# Mutating a minibinder against a Streptomyces protein

The target is an alpha-L-rhamnosidase C-terminal domain-containing protein from Streptomyces.

Target sequence: MNQTAESVGYRQLEIAPAVVGDLSHASGSYRTPQGVVSSAWNKDDRGRLTLKVGVPVGSTALVRVPADPQDHVTAHGSSRPTSEGRTADTANYRVGAGRYTFTVG

Starting binder sequence: SNLRIRISTENVSLYVEIPLPEKDKKDFDKKKVKKIIKDALKKLKKELKESGEDIDLSDKDIDALADQIANMLEQGGEVDNVFSFKKN

Predicted structure:
Amino acid sequence: MNQTAESVGYRQLEIAPAVVGDLSHASGSYRTPQGVVSSAWNKDDRGRLTLKVGVPVGSTALVRVPADPQDHVTAHGSSRPTSEGRTADTANYRVGAGRYTFTVG
Amino acid sequence: SNLRIRISTENVSLYVEIPLPEKDKKDFDKKKVKKIIKDALKKLKKELKESGEDIDLSDKDIDALADQIANMLEQGGEVDNVFSFKKN
Repeated sequence: MNQTAESVGYRQLEIAPAVVGDLSHASGSYRTPQGVVSSAWNKDDRGRLTLKVGVPVGSTALVRVPADPQDHVTAHGSSRPTSEGRTADTANYRVGAGRYTFTVG
Repeated sequence: SNLRIRISTENVSLYVEIPLPEKDKKDFDKKKVKKIIKDALKKLKKELKESGEDIDLSDKDIDALADQIANMLEQGGEVDNVFSFKKN
């Protein structure tokens, strides 16, 4: 319906992968009208996390990266991620459409 | 079906497909959906154990994974999740 499309503008998503137990790798995806939203993470032998995220054109996302307060987090991708602060167990970033990589260590 | 879950160890891979209501429909109930997902994850863990793969996945961990999947269902359809565990 054109009324909804005109009034909404951009689709705002949340990507908050859970890193639990003995998981070494996880991936997830879902389909929206704008396209596929995806995330995938891997943990190496030292416990360092790499998270890759895909956000379709016409969407933005809040990415909640699992991280303890003392962890160093890097964030880069198709455009510059904007830090939205931290919680006790996440580092939060807002991203536009594209692909992004976060590292935690 | 709307939700697919694969759980894998080095030796065993289990797969389930669960038809669930989509988020933009009037009868989407996130708490009910989360409960269905939690029950499915518990069943998959039990099946892994019966196949000789005892993974470390607590009730708190299952709750967190179910939250993640329920949030994905709230945001879109054709939800796919793959979880891989190292052998202990």

All structures and outcomes here are computed predictions that no measurement has verified.

## Candidate 1

Q: Is G77S with D80R in the binder positive, negative or null for affinity?

A: Positive, by prediction. Binder loop position 77 and strand position 80 keep their backbone hydrogen bonds with target R31 and S29, respectively. These contacts do not explain the gain, and neither mutation can be credited alone. Both join the parent sequence, on which later candidates are built.

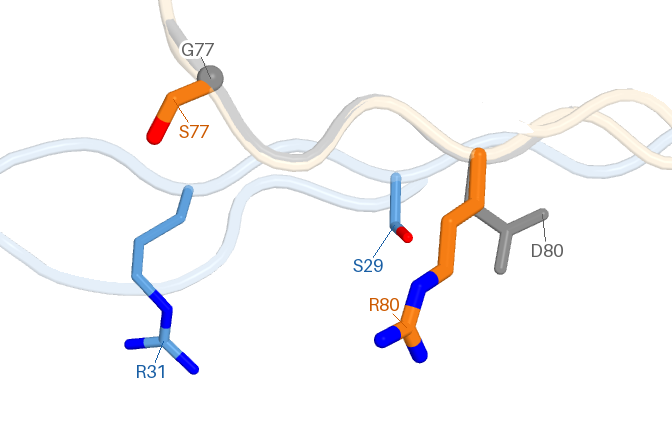
G77S and D80R with target S29 and R31, showing old side chains in gray, new ones in orange and target residues in blue. Throughout, dashed lines are the polar contacts of just the one model drawn; the discussion ignores those that don't recur across predictions.

## Candidate 2

Q: Does L65I with Q68N enhance binding to the target?

A: No, predicted binding falls sharply. In the binder's second helix, L65 rests against target V20, while Q68 touches target P17 and hydrogen-bonds to the A18 backbone. The candidate has no reliable placement. Altered branching at 65 or shorter reach at 68 could be responsible, and neither mutation is kept.

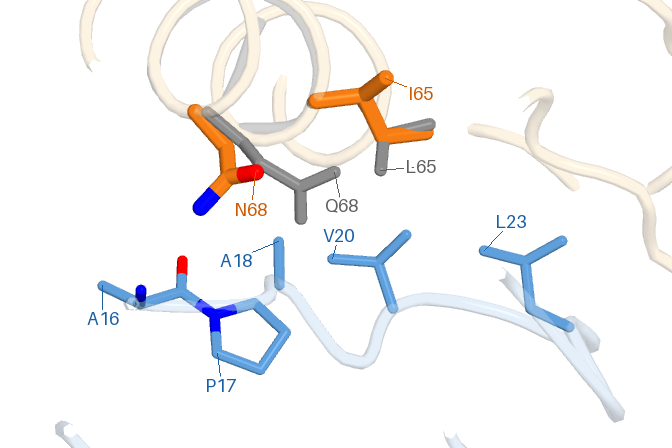
L65I and Q68N overlaid on the parent pose, with target A16, P17, A18, V20 and L23.

## Candidate 3

Q: How does D56K rate as a modification to binding?

A: Neutral, as modelled. Binder loop residue D56 lies against target D22, putting like charges close together. Lysine keeps the contact, removes that repulsion and adds backbone hydrogen bonds to D22. The chemistry looks favorable but brings no clear benefit, so the parent sequence stands.

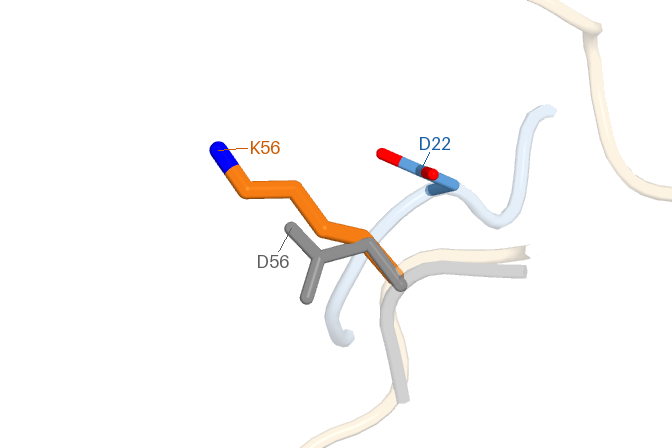
D56K with target D22.

## Candidate 4

Q: Is D54K positive, negative or null for affinity?

A: The predicted effect is positive. Neither residue at this loop position makes lasting contact with the target. Elsewhere, binder D61 gains a hydrogen bond to the target G21 backbone, and binder L65 now meets target L23. The charge reversal may act indirectly, perhaps by changing how the loop settles. D54K is carried forward.

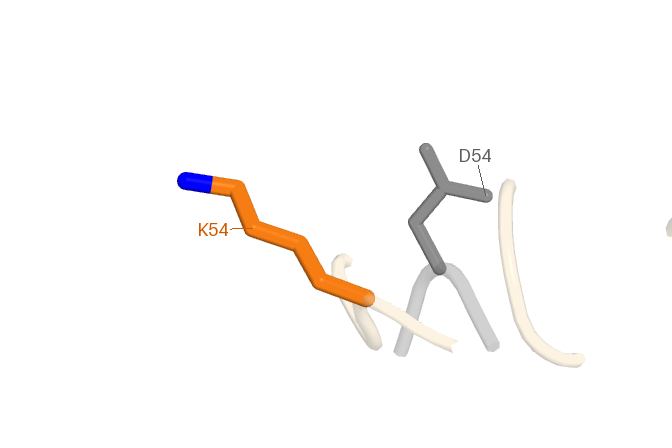
D54K, with no target residue near enough to draw.

## Candidate 5

Q: Does D61W with F85L enhance binding?

A: No, modelled binding is far weaker. In the parent sequence, helix residue D61 contacts target V20 and the G21 backbone, while strand residue F85 lies against target D22 and L23. No trustworthy pose emerges for the candidate. Added bulk at 61, the lost ring at 85 or both could be to blame, and the pair is dropped.

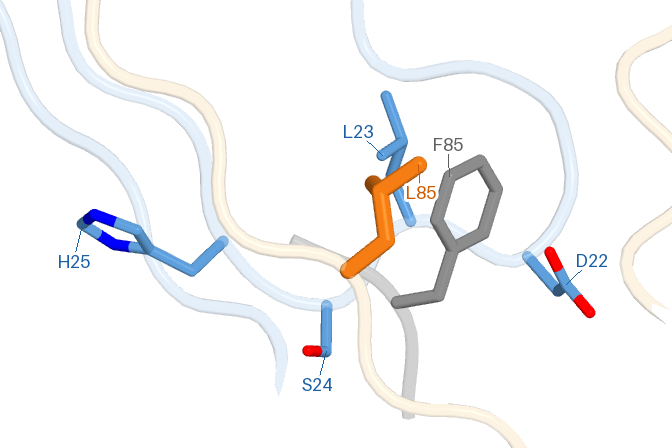
F85L overlaid on the parent pose, with target D22, L23, S24 and H25.

## Candidate 6

Q: How does Q68I rate as a modification to binding?

A: Very harmful, by prediction, so Q68 stays. Its hydrogen bond to the target A18 backbone is one that an isoleucine side chain cannot make, and the candidate's placement becomes uncertain. Together with the earlier asparagine pairing, this suggests that both polarity and reach may matter here.

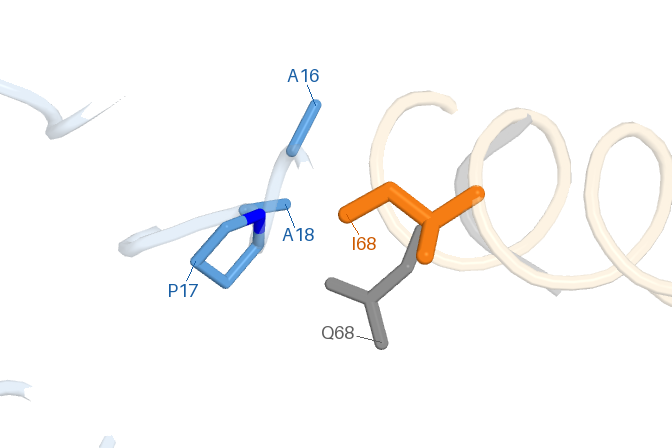
Q68I overlaid on the parent pose, with target A16, P17 and A18.

## Candidate 7

Q: Is S77T positive, negative or null for affinity?

A: Null, as computed. Serine and threonine make the same backbone hydrogen bond with target R31, and the extra methyl group finds no new partner. The parent sequence keeps S77.

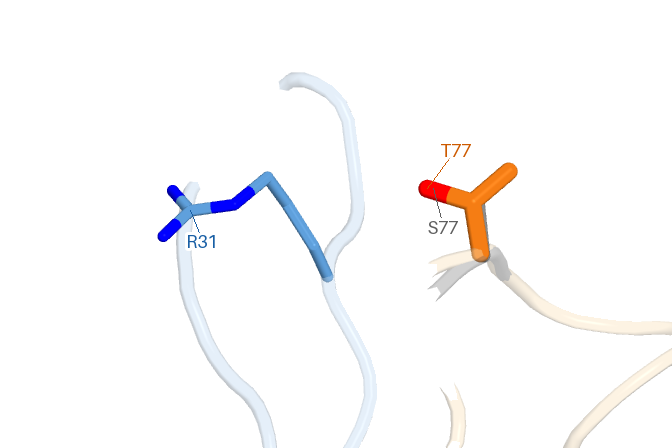
S77T with target R31.

## Candidate 8

Q: Does F85Y enhance binding?

A: No, it is predicted to reduce binding. The ring still lies against target D22 and L23, but binder D56 loses its backbone hydrogen bonds to D22, and binder D61 loses its bond to target G21. Accommodating the added hydroxyl may disturb these neighbors. F85 is retained.

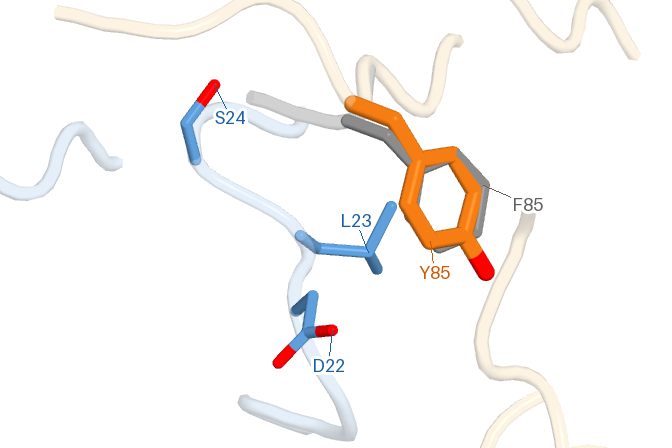
F85Y with target D22, L23 and S24.

## Candidate 9

Q: How does Q75I rate as a modification to binding?

A: Harmful, as modelled. Binder Q75, in the second helix, hydrogen-bonds to target Y30, to the E14 backbone and, through its own backbone, to R11. Isoleucine still touches Y30 and reaches target M1, but those bonds disappear, as does the contact between binder M72 and target S29. Nonpolar contact seems a poor substitute for this network, and Q75 stays.

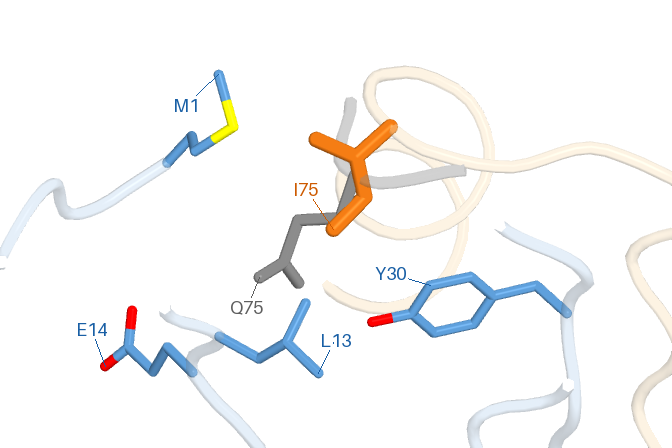
Q75I with target M1, L13, E14 and Y30.

## Candidate 10

Q: Is E78Y with K86R positive, negative or null for affinity?

A: The prediction is strongly negative. Binder loop residue E78 forms a salt bridge with target R31, whereas uncharged tyrosine finds no stable contact. At loop position 86, arginine trades lysine's salt bridge with target D45 for backbone hydrogen bonds with target S24 and H25. Either lost charge pair could matter, and neither mutation is kept.

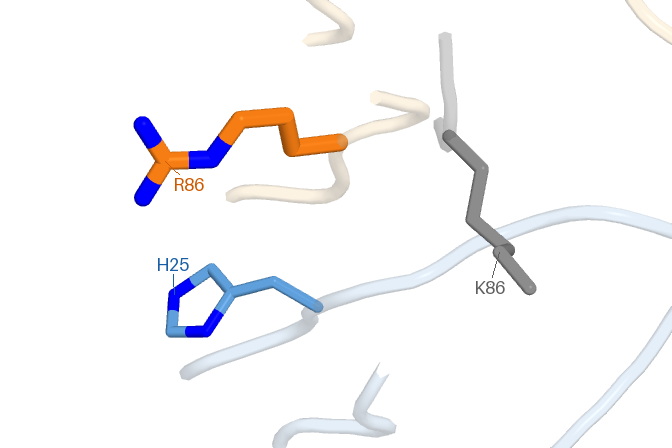
K86R with target H25, the parent binder overlaid on the candidate's pose.

## Candidate 11

Q: Does K86R alone enhance binding?

A: No, predicted binding is essentially unaltered, and K86 stays. Lysine's packing against target S24 and salt bridge with D45 give way to a backbone hydrogen bond to S24. That bridge therefore looks dispensable, which points to E78Y, alone or in combination, as the source of the previous loss.

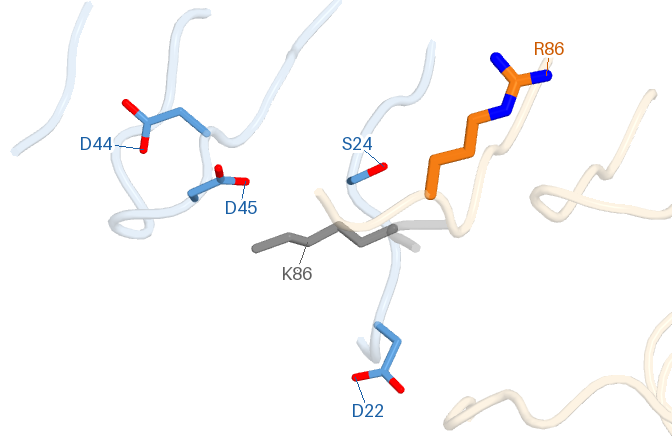
K86R with target D22, S24, D44 and D45.

## Candidate 12

Q: How does E78N with F83I rate as a modification to binding?

A: Severely harmful, by prediction. Asparagine loses the salt bridge with target R31. Binder strand residue F83 sits against target L23 and A26, whereas isoleucine only grazes S27 and G28. The binder shifts, gaining contacts through its L57 and V79 but losing its links from D61, L65 and R80 to target G21, L23 and S29, respectively. The two mutations' effects cannot be separated, and both are dropped.

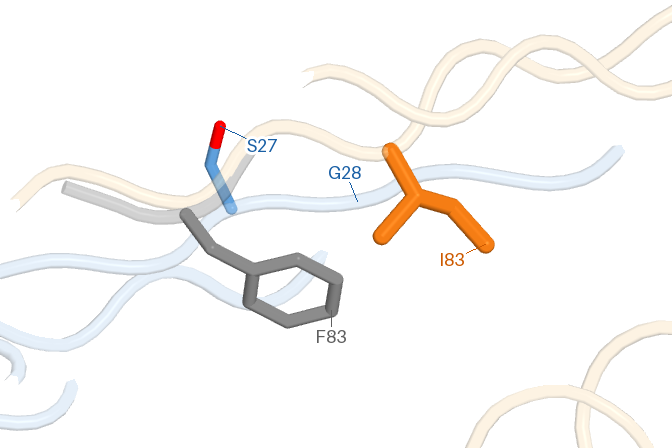
F83I with target S27 and G28, the parent binder overlaid on the candidate's pose.

## Candidate 13

Q: Is F83Y positive, negative or null for affinity?

A: Strongly negative, as computed. The ring leaves target L23 and A26 for G28, perhaps because a hydroxyl fits poorly in that nonpolar patch. Binder Q75 gains contact with target E14, but binder L65 and E78 lose packing against target L23 and R31, and binder S84 loses a hydrogen bond to target S24. F83 remains.

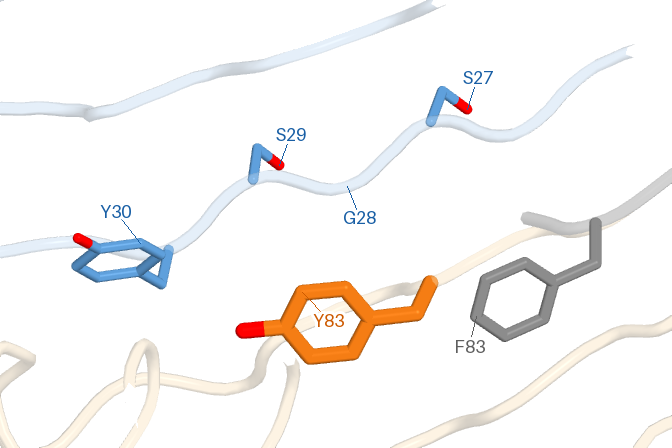
F83Y with target S27, G28, S29 and Y30, the parent binder overlaid on the candidate's pose.

## Candidate 14

Q: Does D56K enhance binding when the parent sequence carries D54K?

A: Yes, it is predicted to enhance binding and is kept. Lysine makes the same packing contact and backbone hydrogen bonds with target D22 as aspartate now does. Binder K86 gains a backbone bond with D22, while binder S84 loses one to target S24. A positive charge plausibly suits acidic D22, but the same mutation is neutral in candidate 3, so its benefit appears to depend on D54K.

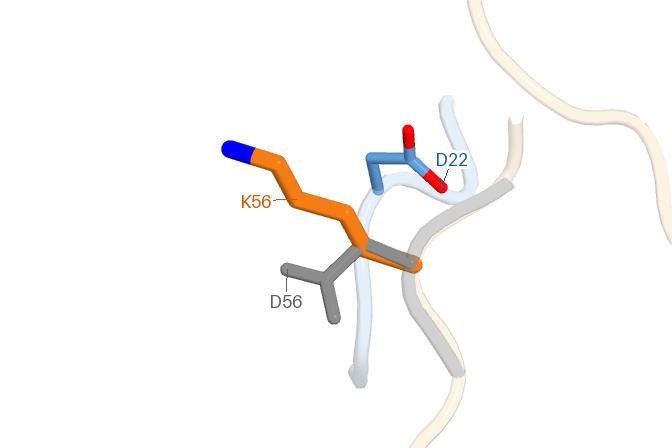
D56K with target D22.

## Candidate 15

Q: How does S84T rate as a modification to binding?

A: Neutral, by prediction. Threonine preserves this strand position's backbone pairing with target S24 and H25 and its packing against H25. It adds a hydrogen bond to S24, and binder Q75 now touches target E14. These extra contacts bring no clear gain, so S84 stays.

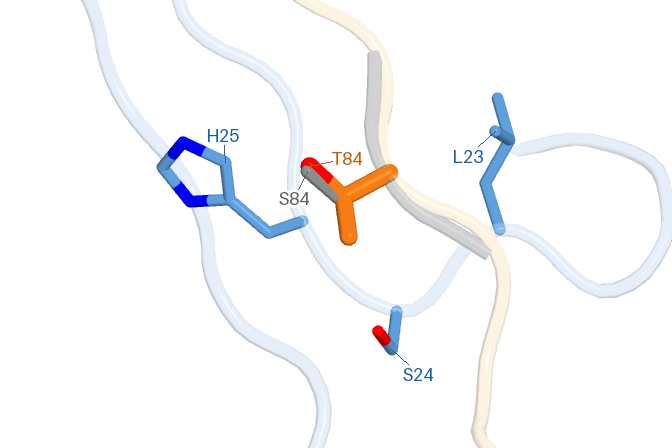
S84T with target L23, S24 and H25.

## Candidate 16

Q: Is D61W alone positive, negative or null for affinity?

A: The modelled effect is strongly negative, and D61 stays. Aspartate fits against target V20 and hydrogen-bonds to the G21 backbone, while the tryptophan candidate has no dependable pose. The bulky ring probably cannot fill either role in the same way. D61W could thus account for the loss in candidate 5, leaving the effect of F85L unknown.

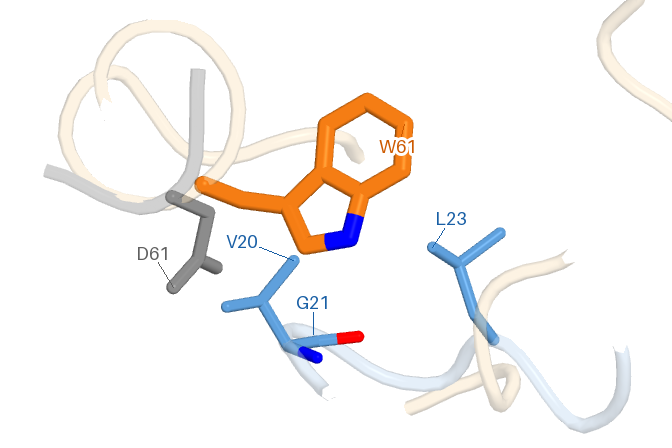
D61W overlaid on the parent pose, with target V20, G21 and L23.

## The resulting design

The best design overall is candidate 14, which carries D54K, D56K, G77S and D80R. It is predicted to bind far better than the starting binder, and its interface is modelled with confidence.

Final binder sequence: SNLRIRISTENVSLYVEIPLPEKDKKDFDKKKVKKIIKDALKKLKKELKESGEKIKLSDKDIDALADQIANMLEQGSEVRNVFSFKKN

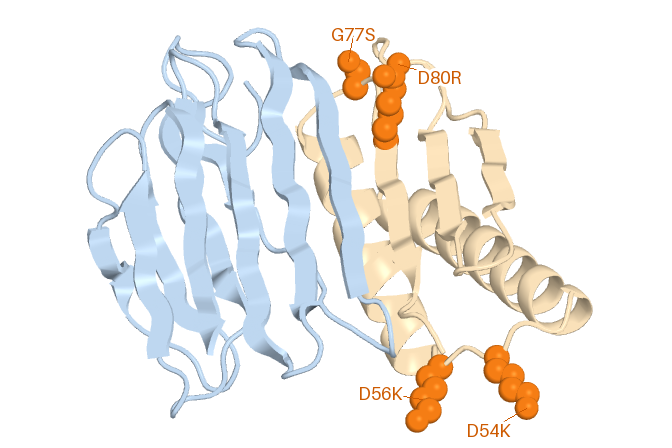
The whole final complex, with the target in pale blue, the binder in pale orange and side chains that differ from the start as orange spheres.

## What this target wants from a binder

The predictions favor a binder that pairs its backbone with the target strand from S24 to R31, using binder positions 77, 80, 82 and 84. S77 and R80 help when introduced together, and threonine is tolerated at 77 or 84. Alongside this pairing, nonpolar binder side chains cover the target: L65 on V20 and L23, M72 on G28 to Y30, F83 on L23 and A26, and F85 on D22 and L23. Phenylalanine is preferred to tyrosine at 85 and especially at 83.

For the binder's polar contacts, the predictions favor a small hydrogen-bond acceptor such as aspartate at 61, glutamines that reach the target backbone from 68 and 75, and probably an acid at 78 facing target R31. Lysine helps at 54 and, once that is present, at 56 beside target D22. Position 86 accepts lysine or arginine.

The predictions argue against tryptophan at 61, isoleucine in place of either glutamine, and hydroxyls on the rings at 83 and 85. Removing the charge at 78 also looks risky, although that evidence comes only from paired mutations.